The surface we want to cover lies on anti-sigma F factor from Sporosarcina. It is made of two helical stretches, the loop that joins them and the nearby tail of the chain, and it mixes nonpolar patches with charged side chains.

Here is the target: MRNEMTLSFVAIEENEALARMAMTCFITPLDPTLEEISEFKTIVSEAVTNAIIHGYECDGTSLVTIHAEMDDNKVTMTVRDEGNGIFDVEQAMEPMFTTKPMMERSGMGFTIMESFSDQLSVESTIGHGTVVKFEKTFSPVTEASSMR

And here is the starting design, a minibinder of 63 residues: MTIRELIRRYDEKPDEFSPRVRQKLSIADEYRKRVRDEEPAKIIFILIFEMMDDEDQEALKRA

Co-folded model of the target and the binder:
Amino acid sequence: MRNEMTLSFVAIEENEALARMAMTCFITPLDPTLEEISEFKTIVSEAVTNAIIHGYECDGTSLVTIHAEMDDNKVTMTVRDEGNGIFDVEQAMEPMFTTKPMMERSGMGFTIMESFSDQLSVESTIGHGTVVKFEKTFSPVTEASSMR
Amino acid sequence: MTIRELIRRYDEKPDEFSPRVRQKLSIADEYRKRVRDEEPAKIIFILIFEMMDDEDQEALKRA
Repeated sequence: MRNEMTLSFVAIEENEALARMAMTCFITPLDPTLEEISEFKTIVSEAVTNAIIHGYECDGTSLVTIHAEMDDNKVTMTVRDEGNGIFDVEQAMEPMFTTKPMMERSGMGFTIMESFSDQLSVESTIGHGTVVKFEKTFSPVTEASSMR
Repeated sequence: MTIRELIRRYDEKPDEFSPRVRQKLSIADEYRKRVRDEEPAKIIFILIFEMMDDEDQEALKRA
């Protein structure tokens, strides 16, 4: 199965739910497990929240853009903003060494996104925005599913 | 458990779900009967699952 979509929306907090619901519908043909749905939802939520809050500070006018591709059971997704950017991407991707797990996230959730995806990369330039890209391979469609 | 399996288990043994979860799944099932296509039916169940609290979601993920 092959599919592709692009979604853009303004940076308001309510649009995290819009993005999450749209992307959940995008993966439905893969017949994901409830756990895979929950993990995917978390990745989408964290990436989009980063763009809205940290990228644009909820300005209500700038656009967050999601691009997603499906190739059989693999989904590749990018979340792009043109906002503040991340000063030290390498540090933002690392867990905090001296504090509890909540502190290690720096508020951007990259550790949990990485744990729930097969691949995660972040490209960012201060003042020029951020692109978060992840890949997630879902369980193969079963023989019973393909017969339906 | 996949969404397709969740639907099947609800069809076959609805009483195996807690009353709170069963009530929400019954709402999804009512809409599923009206849409007739499999993909919209899965979407309806996913939306209902997403509306459950964390405890109920975790219980279903482990089933």

The binder's first few residues lie along the target's loop, D31 to T33, and reach L34 just beyond it. The binder's third helix rests against target M21, T24, C25, T28, I37 and K41, while its fourth helix puts K61 beside target L34, E35 and S38. Every structure you will hear about, and every gain, loss or tie, is computed rather than measured.

We begin with M1P, which, per the model, probably leaves recognition of the target intact. Binder M1 forms a backbone-to-backbone hydrogen bond with target L34, and proline keeps it, while binder T2 picks up a hydrogen bond to target D31. A contact made through the main chain plausibly asks little of the side chain. With no clear gain, we stay with the starting design.

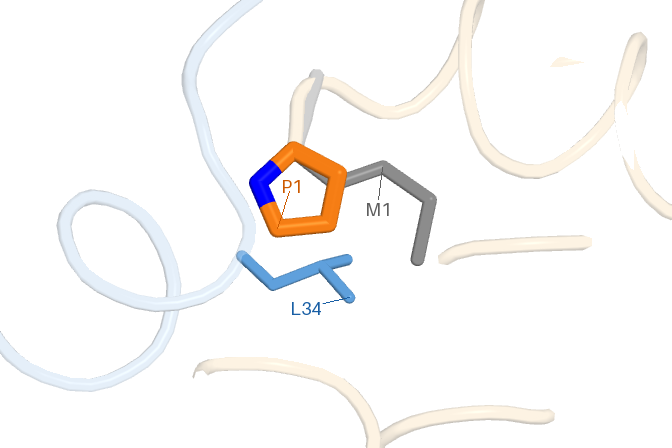
M1P beside target L34, with the old side chain in gray, the new one in orange and target residues in blue. Dashes in these pictures mark polar contacts in a single prediction; a bond that most other predictions lack is treated as absent in the text.

Following I43R+K61I, predicted binding is about unaltered. On the third helix, arginine keeps the isoleucine's contact with target T28 but gives up C25. On the fourth, isoleucine keeps the lysine's contacts with target L34 and E35 but gives up S38. Elsewhere, binder Q57 gains a hydrogen bond to target K41 and binder T2 loses its packing against the loop. These shifts may cancel, and neither edit is kept.

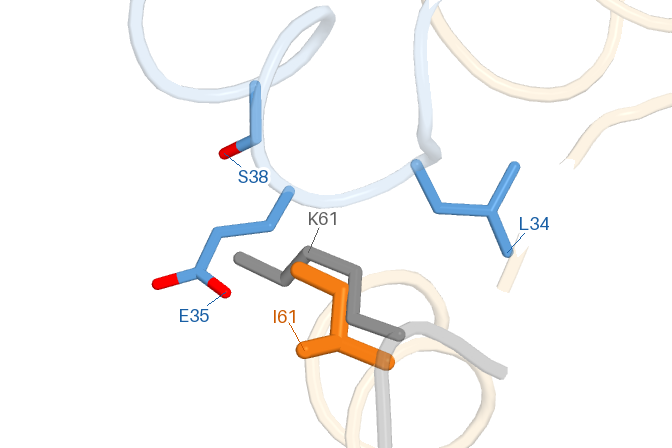
K61I with target L34, E35 and S38.

Engineered into the starting design, F49K is predicted to loosen binding greatly. The phenylalanine, on the third helix, lies against target L34, and with lysine the model cannot place the binder reliably. A charged side chain is probably a poor partner for that leucine, so F49 stays.

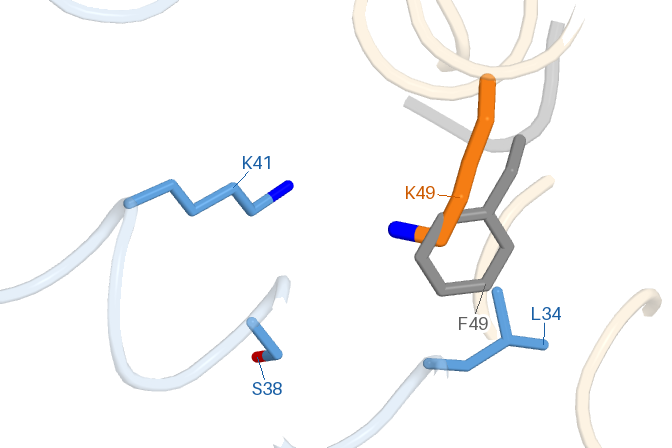
F49K near target L34, S38 and K41.

Should we make T2W, recognition is expected to deteriorate sharply. The binder's small threonine nestles against target D31, P32 and T33, and tryptophan yields no trustworthy complex. Its large ring may not fit where the two backbones run so close together. We keep the threonine.

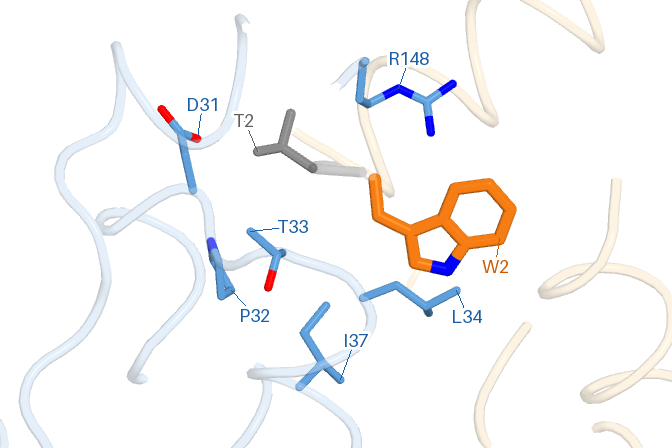
T2W by the target's D31, P32, T33 and L34.

The E39L variant probably binds better, the model says. Glutamate at this spot on the third helix only grazes target T28 and P29, whereas leucine settles against T28. Binder K42 loses its hydrogen bond to the T28 backbone, but nonpolar contact with the threonine's methyl group may be worth more. This becomes the best design so far.

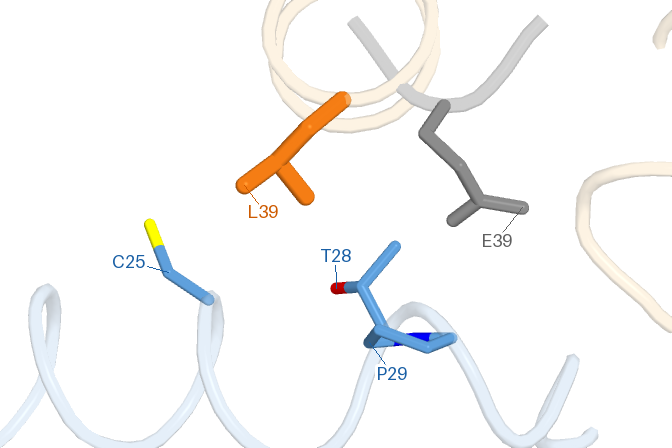
E39L with target C25, T28 and P29.

Next is R4Y, which by the model's estimate leaves recognition much as it is. The arginine, on the first helix, lies against target D31, forms a salt bridge with it and also hydrogen bonds to it through the backbone. Tyrosine retains only the backbone bond. That suggests the salt bridge is dispensable, though we have no reason to adopt the edit.

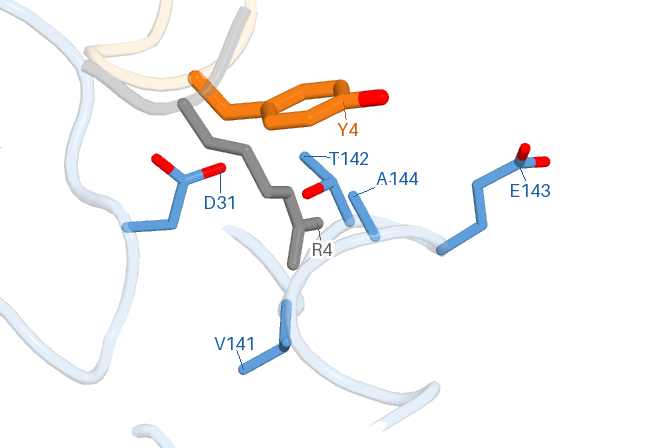
R4Y near target D31 and the tail from V141 to A144.

Following F49E+K61W, predicted binding is reduced. Glutamate makes no lasting contact where phenylalanine met target L34. Tryptophan still touches L34, as the lysine did, and trades target E35 for S38. Binder R4 also loses its backbone bond to target D31. The earlier lysine at position 49 makes us suspect the glutamate, but this trial cannot separate the two edits, and both are dropped.

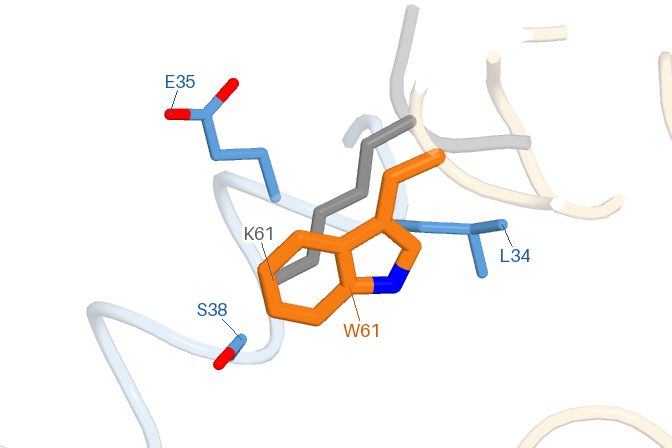
K61W with target L34, E35 and S38.

Built into the best design so far, K42A tightens predicted binding. The lysine on the third helix rests on target T28, while alanine instead meets M147 in the target's tail. Binder L39 now reaches target P29, L6 touches target L34, and I3 gains a backbone bond to target D31, although R4 loses its salt bridge there. Removing a long, charged side chain may let the surfaces settle closer. We carry K42A forward.

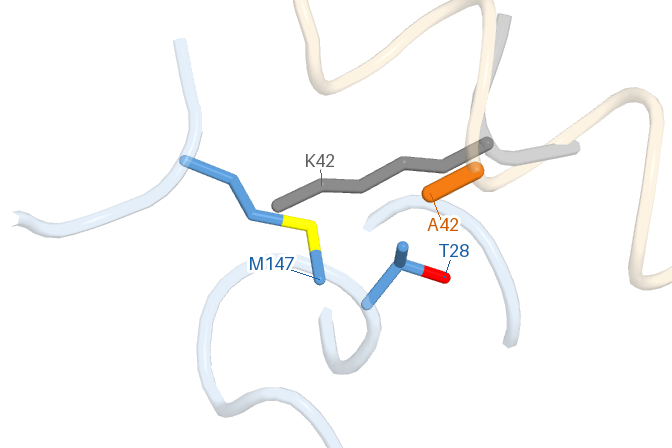
K42A with target T28 and M147.

Should I3K be made, the model expects recognition to deteriorate severely. The isoleucine, at the start of the first helix, has backbone hydrogen bonds to target D31 and P32 and a side chain against target I37. With lysine, no dependable binding arrangement emerges. Burying a charge beside I37 would be costly and could upset those bonds too, so I3 remains.

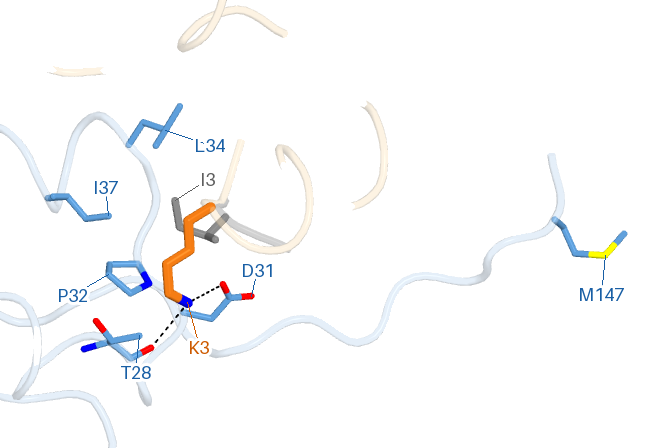
I3K among target T28, D31, P32, L34, I37 and M147.

The I43A variant is predicted to bind worse. Isoleucine covers target C25 and T28, and alanine reaches only T28. Binder F49 and E50 gain contact with target I37, while T2 and L6 lose touch with target T33 and L34 respectively. A methyl group is probably too short to cover this part of the target's helix, and we discard the edit.

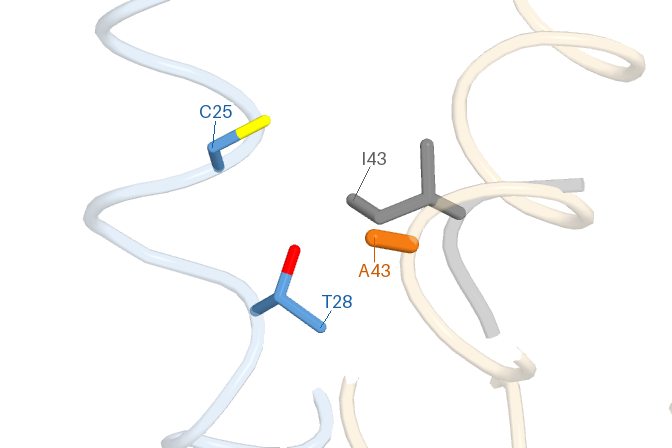
I43A with target C25 and T28.

Per the model, I43R+E50L probably enhances recognition. This time arginine keeps both of the isoleucine's partners, target C25 and T28, and adds a hydrogen bond to the C25 backbone. Further along the third helix, leucine gives up the glutamate's salt bridge to target K41 but stays against that residue and adds target T24 and I37. Broader nonpolar contact may outweigh the lost charge pair, though neither edit is tested alone. We take both forward.

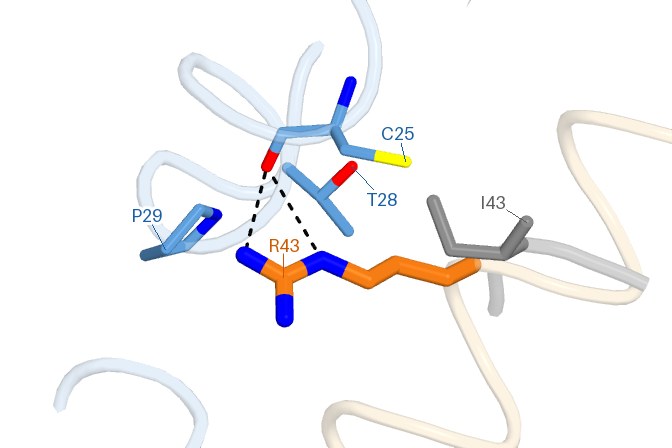
I43R with target C25, T28 and P29.

Following I46A, predicted binding is enhanced. Isoleucine, in the middle of the third helix's contact face, presses on target T28 and I37, whereas alanine merely brushes them and T24. The neighbors adjust: binder L47 gains target C25, and binder L50 moves off target T24 and I37 toward R20. Perhaps the larger side chain props the helix away from a better fit. This is now the best design so far.

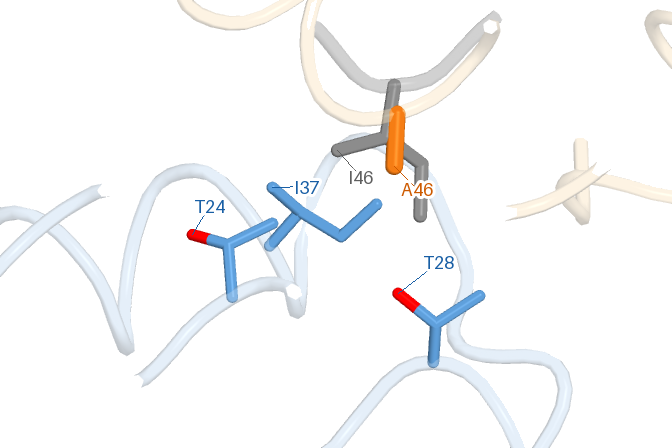
I46A facing target T24, T28 and I37.

Introduced into that design, L60P loosens predicted binding substantially. Leucine and proline alike hardly reach target L34, so direct contact explains little. Proline lacks the amide hydrogen that a helix relies on and may distort the binder's fourth helix, which would fit with neighboring K61 losing target S38. We keep L60.

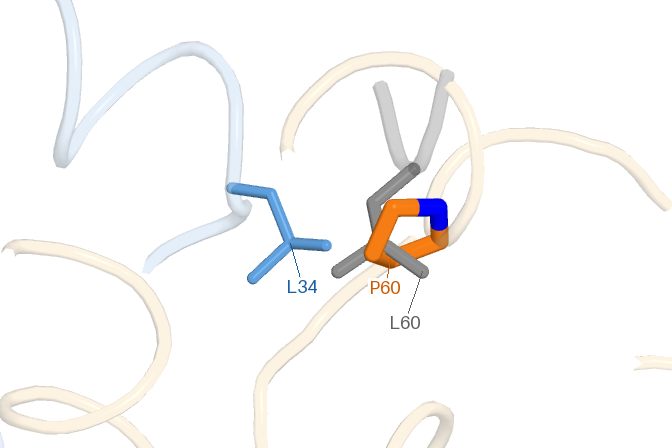
L60P near target L34.

Should we make L39N, recognition is predicted to fall off steeply. By now the leucine touches target T28, P29, M147 and R148, with a backbone-to-backbone hydrogen bond to R148. Asparagine holds none of these steadily, and binder R4 loses its salt bridge to target E143. As with the original glutamate, a polar side chain seems ill suited to a site that gathers the target's tail against T28 and P29. The leucine stays.

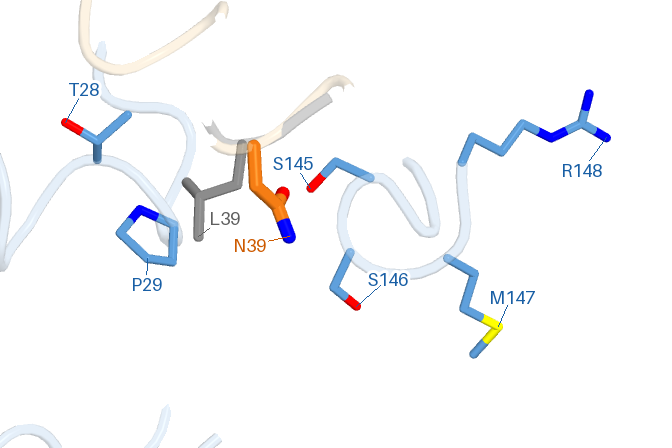
L39N with target T28, P29 and the tail from S145 to R148.

The L50H variant probably binds worse, by the model's reckoning. Leucine lies against target R20, M21 and K41. Histidine forms hydrogen bonds to target R20 and T24, plus a backbone bond to K41, but loses M21. New hydrogen bonds must repay the cost of displacing water, and here they apparently fail to make up for the leucine's nonpolar fit. The edit is not kept.

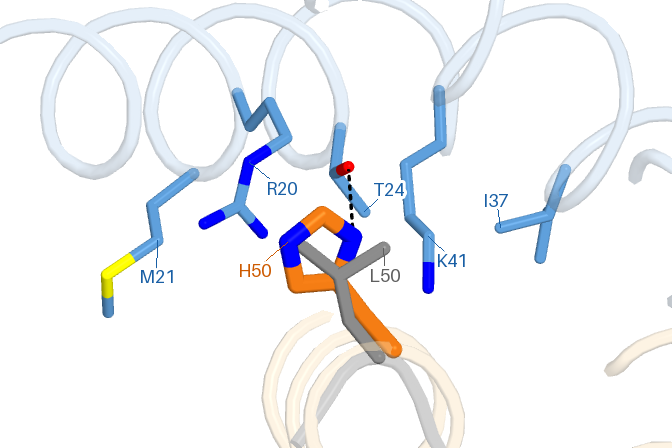
L50H among target R20, M21, T24, I37 and K41.

Per the model, L50F probably impairs recognition, and by a wide margin. Phenylalanine touches the same target R20, M21 and K41 as leucine, and binder R4 loses a hydrogen bond to the backbone of target S146. The contacts do not explain so large a drop, although a rigid, flat ring may fit less well than a branched chain. We stay with L50.

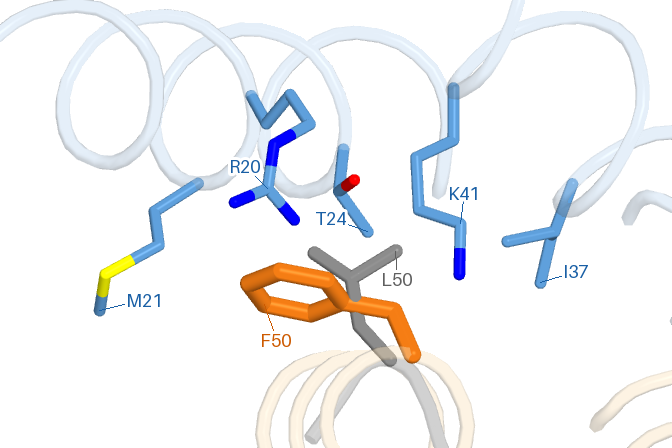
L50F among target R20, M21, T24, I37 and K41.

Following A46L, predicted binding is greatly reduced. Leucine makes full contact with target T24, T28 and I37, which alanine only skims, but binder L50 shifts toward T24 and loses target R20 and M21. Taken with the isoleucine we saw earlier, this suggests that bulk here displaces the rest of the helix. Alanine stays.

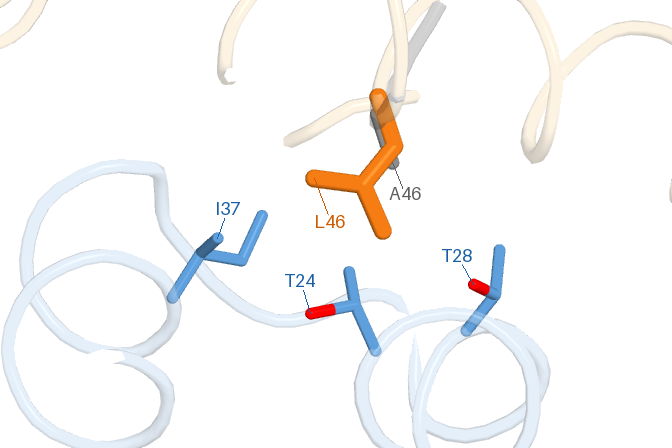
A46L facing target T24, T28 and I37.

That leaves the overall best design, E39L+K42A+I43R+I46A+E50L, with a confidently modelled interface and far better predicted binding than the start: MTIRELIRRYDEKPDEFSPRVRQKLSIADEYRKRVRDELPAARIFALIFLMMDDEDQEALKRA

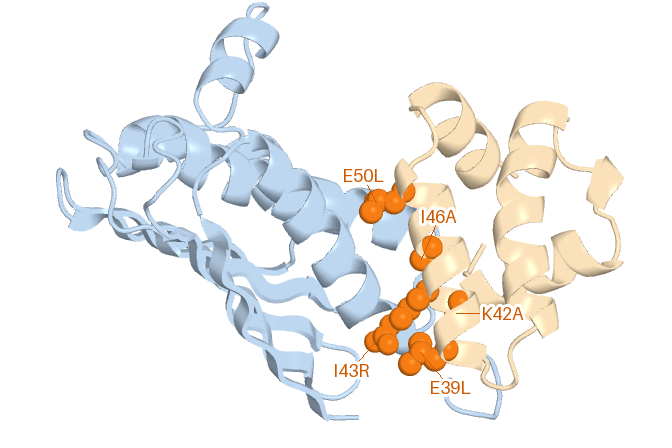
The whole final complex, with the target in pale blue, the binder in pale orange and the side chains that differ from the start as orange spheres.

So what does this target want? The predictions favor a binder whose first residues lie snugly along the target's D31 to L34, held by backbone hydrogen bonds, with a small threonine at position 2 and a nonpolar isoleucine at 3. Positions 1 and 4 look more forgiving.

On the third helix, they favor leucine at 39 against target T28, P29 and the tail, and phenylalanine at 49 against target L34 and I37. Position 43 seems to need enough length to reach target C25, which isoleucine has and arginine can supply. Arginine there, paired with leucine at 50 beside target R20, M21 and K41, gives the better predicted fit. At 42 and 46 the preference is for alanine, which may let the neighbors sit closer.

The predictions argue against charge at 3 or 49, polar side chains at 39, bulk at 2 or 46, trimming 43 to alanine, histidine or phenylalanine at 50, and proline at 60 in the fourth helix. On this surface, they favor the fit of the whole helix over extra contacts at any one position.